User: A phenylalanine sits on a strand at this site, with isoleucines and charged side chains nearby. It belongs to the target, an OB domain-containing protein from a Planctomycetota bacterium.

Target: MPNNSKTYISELKDNVGQEVTLCGWLYQSRASGKIQFLIIRDGTGLCQCILEKGKVSNELFEQLKHLGQESSLAVTGTIRADERSVGGFELAVTNAKIISPATDYPIQIDERYFRLDHPEFC

Starting minibinder: ESIIRAFYYAAKNRDYDAMLELAEYAEENDKELGEEMIYIYEAVKNGDPDYTDERLDDAYFIMQYMYYRHRERQ

Here is the predicted structure of the unmutated complex.
């Protein structure tokens, strides 16, 4: 069965322990050593995605380390519940695809103008 | 945790000997955390331009996450 569908962040409570794909925009990231945190937004919530060196290709790890805020991407991995994480869930990344890197242009994204309800780009 | 905070301040002060000692101590009880500290130690010691004060703040946050994750698996 082709599985082009993605999971919305609001649905993660029903997917604990399963592998899902989230599509959205990079809200915030942190990186150190062998670990990156990517917080993804998709209009229904926020999800903390954990990227470990060695769990993805080295090329992908390096690309994501430098990915700009508000770039669009799809992230695949296994969900666990974690109340310490923003949104209450965490995704252990096994793969990702950068869909559209953010342009480094100095304009503030206005929430009234920018809608996240339609992540059809996946 | 106190060892993570000590490592963080050692990094900020460029106290390479303290960083290595703390990393080796951490590795005895938490291999992944210790390996992360060794990575940071080498980057800071070698003057890696990516290891600004902001990156060290990220490292502090991430090491705390790694510590709590390790305890959950025990």
């Amino acid at each position: 069965m082709p599985n082009n569908s993605k999971t919305y962040i609001s649905e993660l409570k029903d997917n604990v322990g399963q592998e899902v794909t989230l599509c959205g925009w990079l809200y915030q990231s942190r990186a150190s050593g062998k670990i990156q945190f990517l917080i993804i937004r998709d209009g229904t919530g926020l999800c903390q995605c954990i990227l470990e060196k060695g769990k993805v290709s080295n090329e992908l790890f390096e690309q994501l380390k430098h990915l700009g805020q508000e770039s669009s991407l799809a992230v695949t991995g296994t969900i666990r519940a974690d109340e310490r994480s923003v949104g209450g869930f965490e995704l252990a990344v096994t793969n990702a695809k950068i869909i559209s890197p953010a342009t480094d242009y100095p304009i503030q994204i206005d929430e009234r103008y920018f809608r996240l309800d339609h992540p059809e780009f996946c | 945790e106190s060892i993570i905070r000590a490592f963080y301040y050692a990094a900020k002060n460029r106290d390479y000997d303290a960083m290595l000692e703390l990393a080796e101590y951490a590795e005895e009880n938490d291999k992944e955390l210790g390996e992360e500290m060794i990575y940071i130690y080498e980057a800071v010691k070698n003057g890696d331009p990516d290891y600004t004060d902001e990156r060290l703040d990220d490292a502090y946050f991430i090491m705390q996450y790694m510590y709590y994750r390790h305890r959950e698996r025990q």

How do they meet?

Model: All structures and binding outcomes here are computed predictions, not measurements. On binder helix 4, Phe61, Ile62 and Tyr65 cover that phenylalanine, target Phe37, while binder Asp58 pairs with target Arg30. Helix 3 meets the target's Gly33–Lys34 loop. This design is the reference until a mutant improves on it.

User: What happens with E36K, D58N and Y65E?

Model: Binder Glu36 hydrogen-bonds to target Ser32 and the loop backbone, Asp58 pairs with target Arg30, and Tyr65 lies against target Phe37, Ile50 and Glu90. By the model, this mutant is far less likely to bind. It has no reliable pose, plausibly because polar pairings are disrupted while a charge enters a hydrophobic patch.

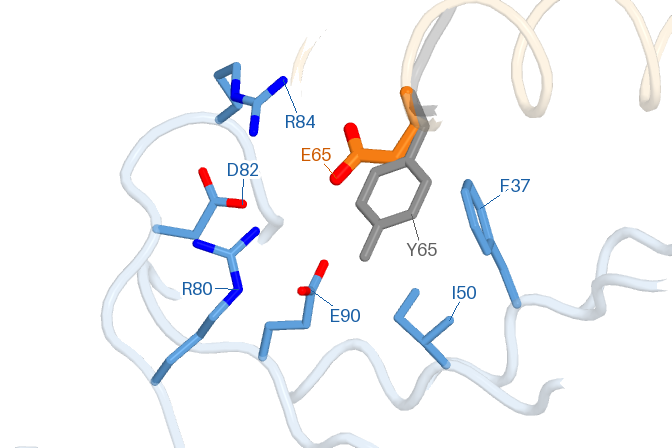
Y65E is overlaid on the reference pose near target Phe37, Ile50 and Glu90, with the old side chain gray, the new orange and target residues blue. Here and below, any dashes link polar atoms that lie close in one sampled model; the text counts only contacts that most of the models share.

User: And E36K with Y39F?

Model: Binder Glu36 bonds to the target loop, where Tyr39 rests on target Gly33. The model makes binding far less likely and finds no dependable placement. Lysine cannot accept hydrogen bonds as glutamate does, a likely cause, though the missing tyrosine hydroxyl may contribute.

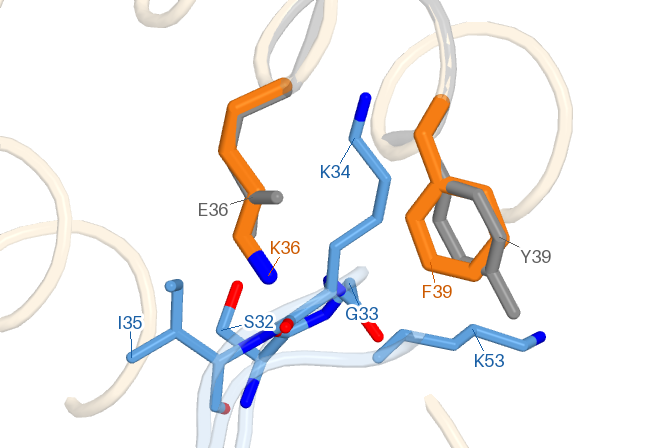
E36K and Y39F are overlaid on the reference pose near target Ser32, Gly33 and Lys34.

User: What about E35D and R69Q?

Model: Binder Glu35 forms a salt bridge with target Lys34, and Arg69 forms one with target Glu90. This mutant is predicted less likely to bind. Its pose is uncertain, but aspartate may reach less well, and glutamine has no charge to pair.

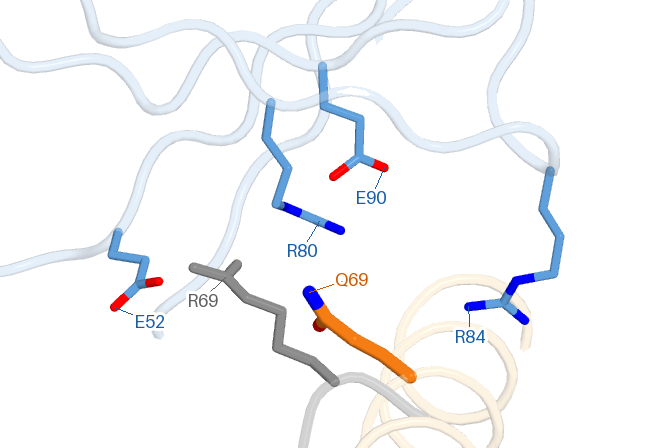
R69Q is shown with target Glu52, Arg80, Arg84 and Glu90.

User: How do Y39H and Y51L fare?

Model: Both binder tyrosines meet target Gly33, Tyr39 by packing and Tyr51 by a hydrogen bond to its backbone. Binding becomes less likely in the model, with no clear pose. Glycine leaves backbone exposed, which histidine may cover less well than tyrosine, though neither edit is isolated.

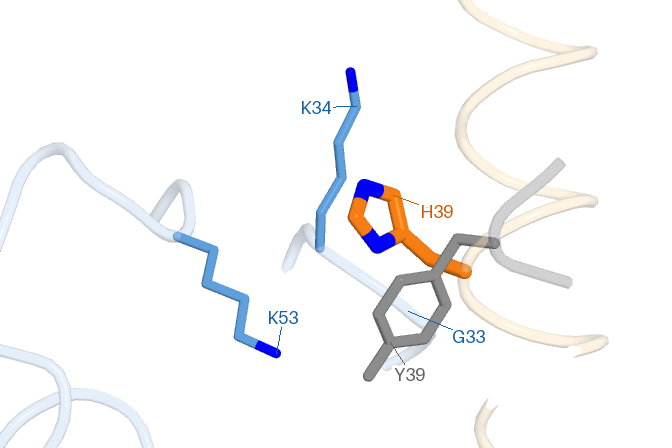
Y39H is shown with target Gly33, Lys34 and Lys53.

User: And Y39M with R55K?

Model: Binder Tyr39 covers target Gly33, while Arg55 touches target Ala31 and bonds to its backbone. The model rates this mutant less likely to bind and cannot place it reliably. Flexible methionine may be a poor substitute for a flat ring, but the lysine's share is unknown.

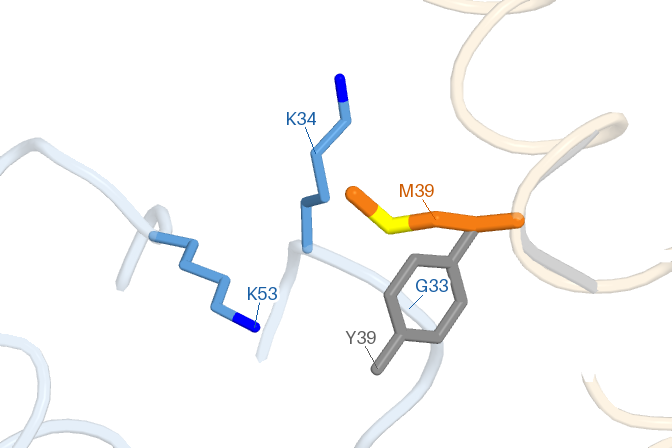
Y39M is overlaid on the reference pose near target Gly33, Lys34 and Lys53.

User: What do D50E and D58Y do?

Model: Binder Asp50 only grazes target Lys65 and His66, whereas Asp58 engages target Arg30 and the Ala31 backbone. Together the edits make binding far less likely, by the model. No firm pose emerges, and trading a salt bridge for a bulky neutral ring seems the likelier cause.

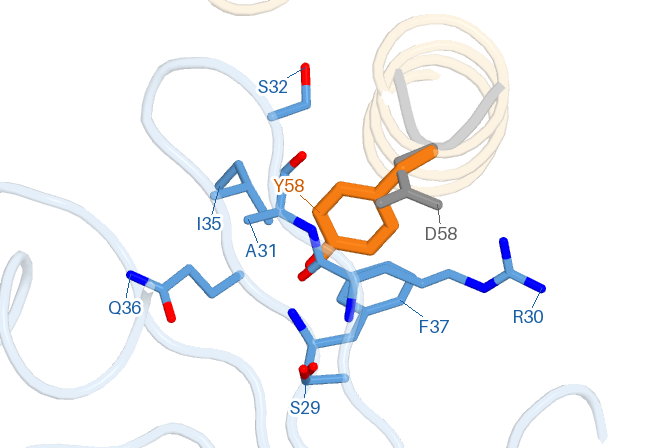
D58Y is overlaid on the reference pose near target Arg30, Ala31 and Phe37.

User: What about E35K and M37L?

Model: Binder Glu35 pairs with target Lys34, and Met37 has no lasting target contact. This mutant comes out far less likely to bind in the model, its pose unresolved. Two lysines would probably repel, although M37L could also disturb the binder's own packing.

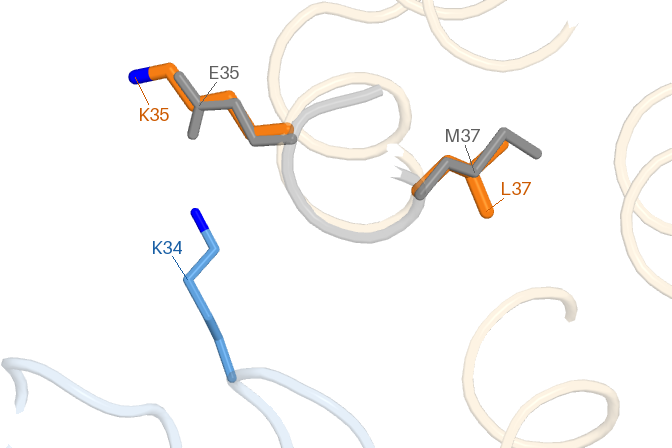
E35K and M37L are overlaid on the reference pose with target Lys34.

User: And Y65W with Y68R?

Model: Binder Tyr65 lies on target Phe37 and Ile50 and bonds to Glu90, while binder Tyr68 just brushes target Arg84. By the model, this mutant is more likely to bind, and it becomes the reference. Trp65 keeps the hydrophobic contacts and the hydrogen bond. Arg68 pairs with target Asp82 and leans on like-charged Arg84, which loses its salt bridge to binder Glu72. The broader ring, the new charge pair or both may explain the gain.

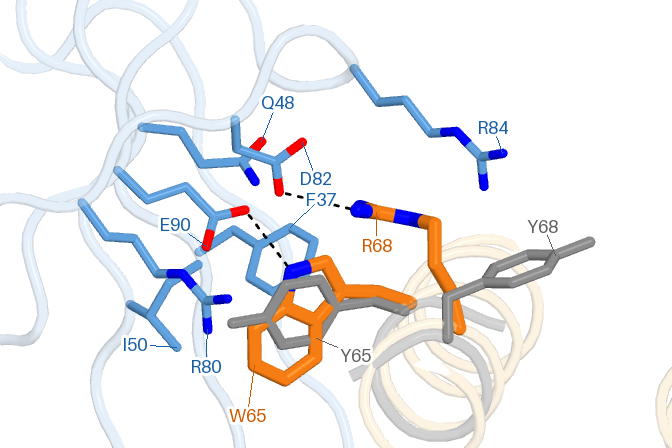
Y65W and Y68R are shown with target Phe37, Ile50, Asp82, Arg84 and Glu90.

User: How do I62A and Y67K fare?

Model: Binder Ile62 touches target Arg30, Ala31, Ser32, Ile35 and Phe37, while binder Tyr67 has no stable target partner. The model finds this mutant far more likely to bind, so both edits carry forward. Ala62 touches only target Phe37, Lys67 stays unengaged, and binder Trp65 now reaches target Ile35. A smaller side chain may let the helix settle better, though an indirect effect of Y67K remains possible.

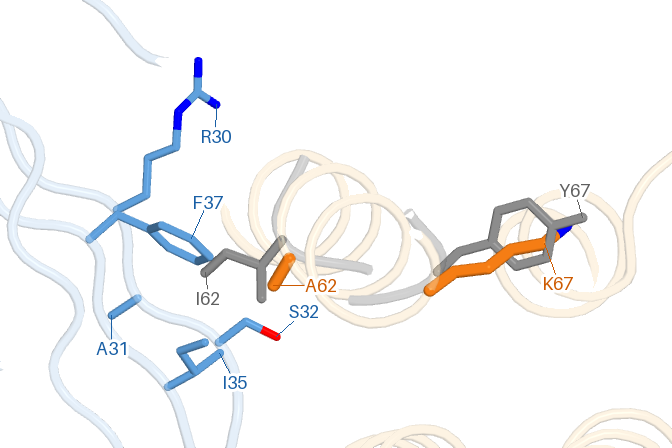
I62A and Y67K are shown with target Arg30, Ile35 and Phe37.

User: What happens with E32D, E36Q and K45R?

Model: Binder Glu32 sits near like-charged target Glu52, Glu36 bonds to the target loop, and Lys45 makes no regular contact. Predicted binding is less likely. Asp32 and Arg45 find no partner, Gln36 bonds to target Ser32 and Lys34 but loses Gly33, and binder Arg55 loses its bond to target Ala31. The loop's backbone may prefer a carboxylate to a neutral amide.

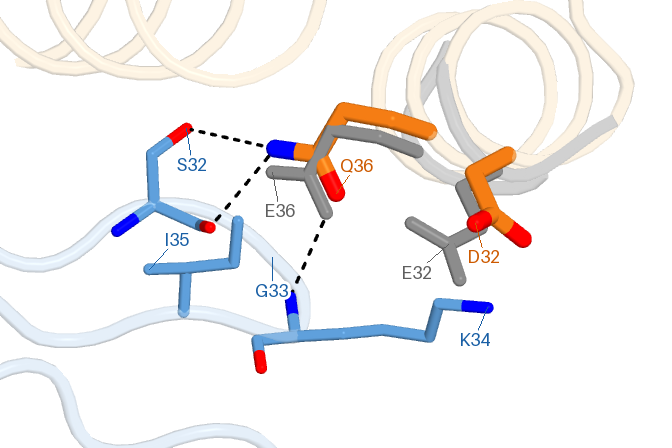
E36Q and E32D are shown with target Ser32, Gly33 and Lys34.

User: And E35V, Y39H and Y51Q?

Model: Binder Glu35 pairs with target Lys34, and both tyrosines contact target Gly33. This combination is less likely to bind, according to the model. None of the replacements holds a target contact, although binder Met66 gains one with target Ile35. A looser grip on the loop is the probable cost.

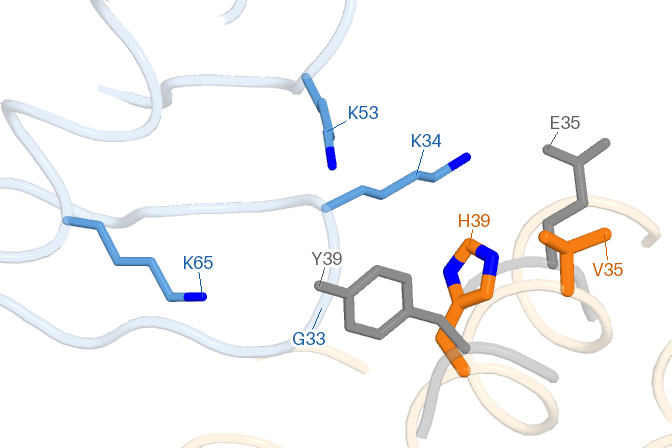
Y39H and E35V are shown with target Gly33 and Lys34.

User: What do K45R and D50E do?

Model: Neither binder Lys45 nor Asp50 consistently touches the target in the reference. Binding is more likely by the model, making this mutant the new reference. Arg45 remains unengaged, but Glu50 forms a salt bridge with target Lys65, probably thanks to its extra reach. That also points to D58Y as the problem when it accompanies D50E.

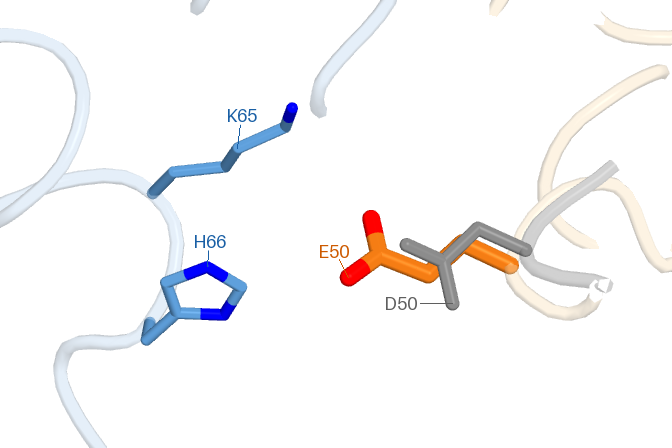
D50E is shown with target Lys65 and His66.

User: What about E1M, E32D and Y51E?

Model: Binder Glu1, in a loop, has no target partner, Glu32 lies near target Glu52, and Tyr51 bonds to target Gly33. The model judges the mutant more likely to bind, and it takes over as the reference. Asp32 forms a salt bridge with target Lys34, against which binder Glu35 and Met66 now pack. Met1 and Glu51 hold no contacts, and binder Arg55 leaves target Ala31. Enclosing the lysine may outweigh the losses, but E32D makes no such bridge alongside E36Q, so context seems to matter.

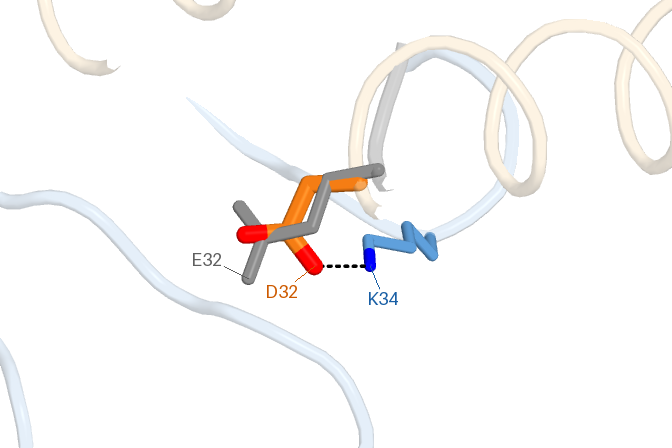
E32D is shown with target Lys34.

User: And D58M with A59Q?

Model: Binder Asp58 pairs with target Arg30, and Ala59 skims target Ser32. The predicted result is a mutant far less likely to bind, with no settled pose. Losing the charge pair is a plausible reason, and glutamine may add crowding.

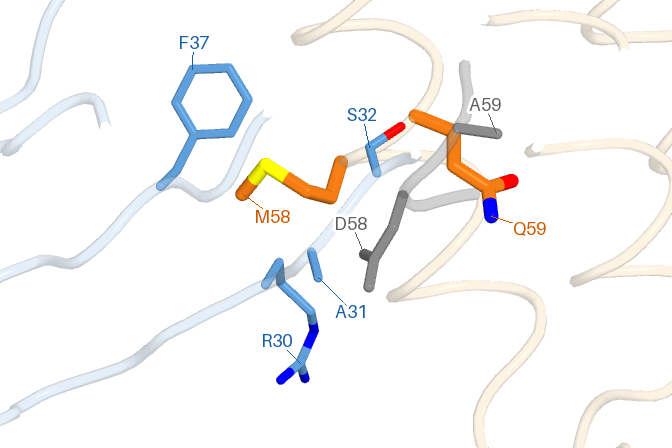
D58M and A59Q are shown with target Arg30, Ala31, Ser32 and Phe37.

User: How do D58H and E72M fare?

Model: Binder Asp58 and Glu72 form salt bridges with target Arg30 and Arg80, respectively. In the model, binding is far less likely. His58 still lies against Arg30 but without the bridge, and Met72 hardly reaches Arg80. Binder Glu35 and Met66 also stop packing against target Lys34. Contact alone apparently cannot replace charge pairing.

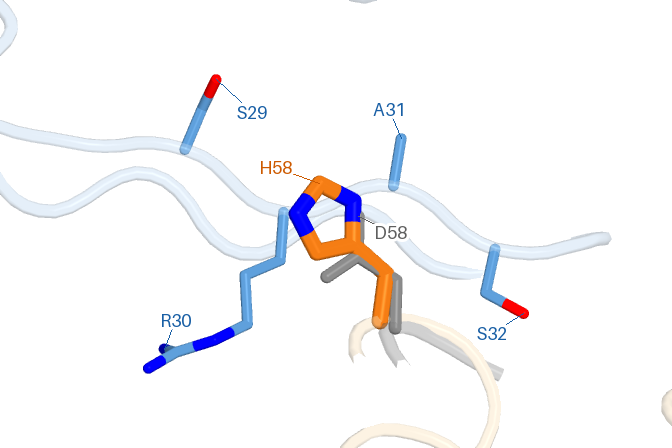
D58H is shown with target Ser29, Arg30, Ala31 and Ser32.

User: What about D58M with R69G?

Model: Binder Asp58 pairs with target Arg30, while Arg69 rests against target Arg80 despite their like charges. This mutant is far less likely to bind, by the model, and lacks a trustworthy pose. The missing acid probably hurts, and glycine may also loosen helix 4.

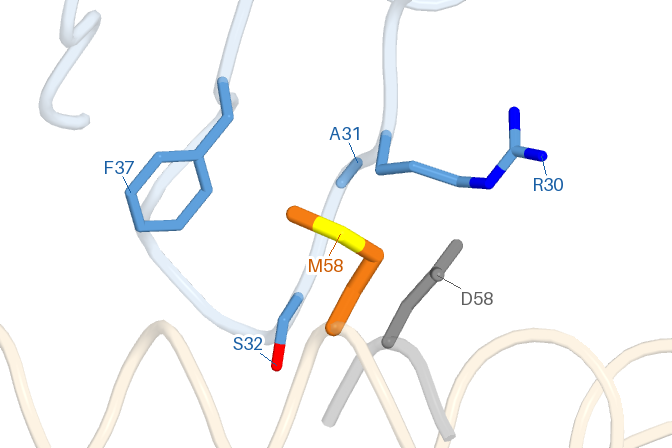
D58M is shown with target Arg30, Ala31, Ser32 and Phe37.

User: And E35Q with W65F?

Model: Binder Glu35 pairs with target Lys34, and Trp65 spans target Ile35, Phe37 and Ile50 while bonding to Glu90. The model has this mutant less likely to bind. Gln35 replaces the salt bridge with a hydrogen bond, and Phe65 keeps the hydrophobic contacts but loses Glu90. Either loss could outweigh the new bridges from binder Arg69 and Glu72 to target Glu52 and Arg84.

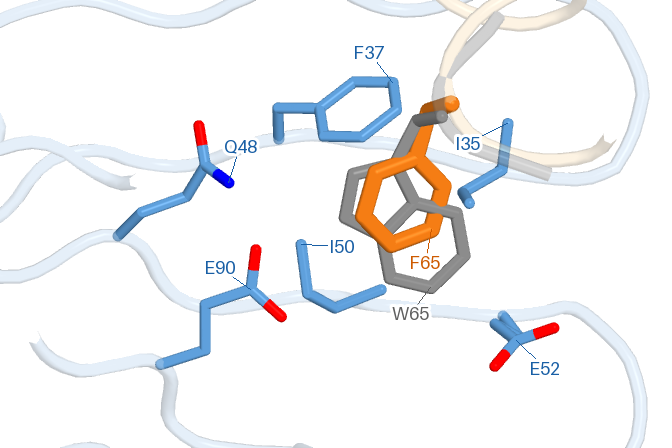
W65F is shown with target Ile35, Phe37, Ile50 and Glu90.

User: Which design is best overall?

Model: It is the reference carrying E1M, E32D, K45R, D50E, Y51E, I62A, Y65W, Y67K and Y68R. The model places it confidently and rates it far more likely to bind than the start.

Its sequence: MSIIRAFYYAAKNRDYDAMLELAEYAEENDKDLGEEMIYIYEAVRNGDPEETDERLDDAYFAMQWMKRRHRERQ

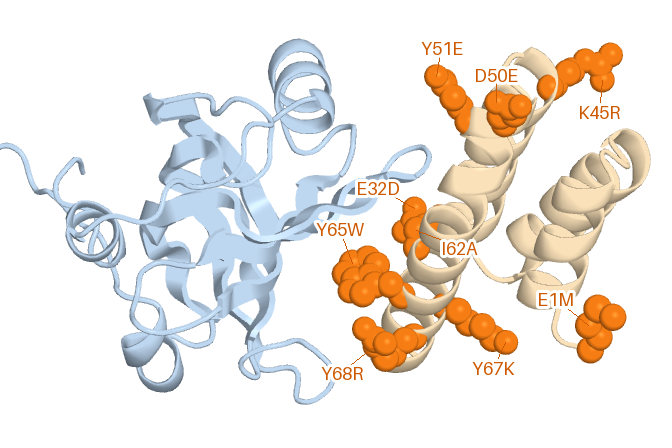
The final complex shows the target in pale blue and the binder in pale orange, with side chains that differ from the start as orange spheres.

User: What does this target want from a binder?

Model: Because the edits come in groups, each position's role is an inference. On binder helix 4, the predictions favor Asp58 facing target Arg30, with Phe61, a small Ala62 and Trp65 over target Phe37. Position 65 seems to suit a broad ring that can also donate a hydrogen bond to target Glu90. Binder Glu50 and Glu72 add charge pairs with target Lys65 and Arg80.

On helix 3, they favor acids at 32 and 35 around target Lys34, with binder Glu36 bonding to the loop backbone and Tyr39 covering target Gly33. They argue against neutralizing or reversing the charge at binder positions 35 and 36, or replacing Tyr39. Above all, they favor keeping Asp58, since every mutant without it is predicted far less likely to bind.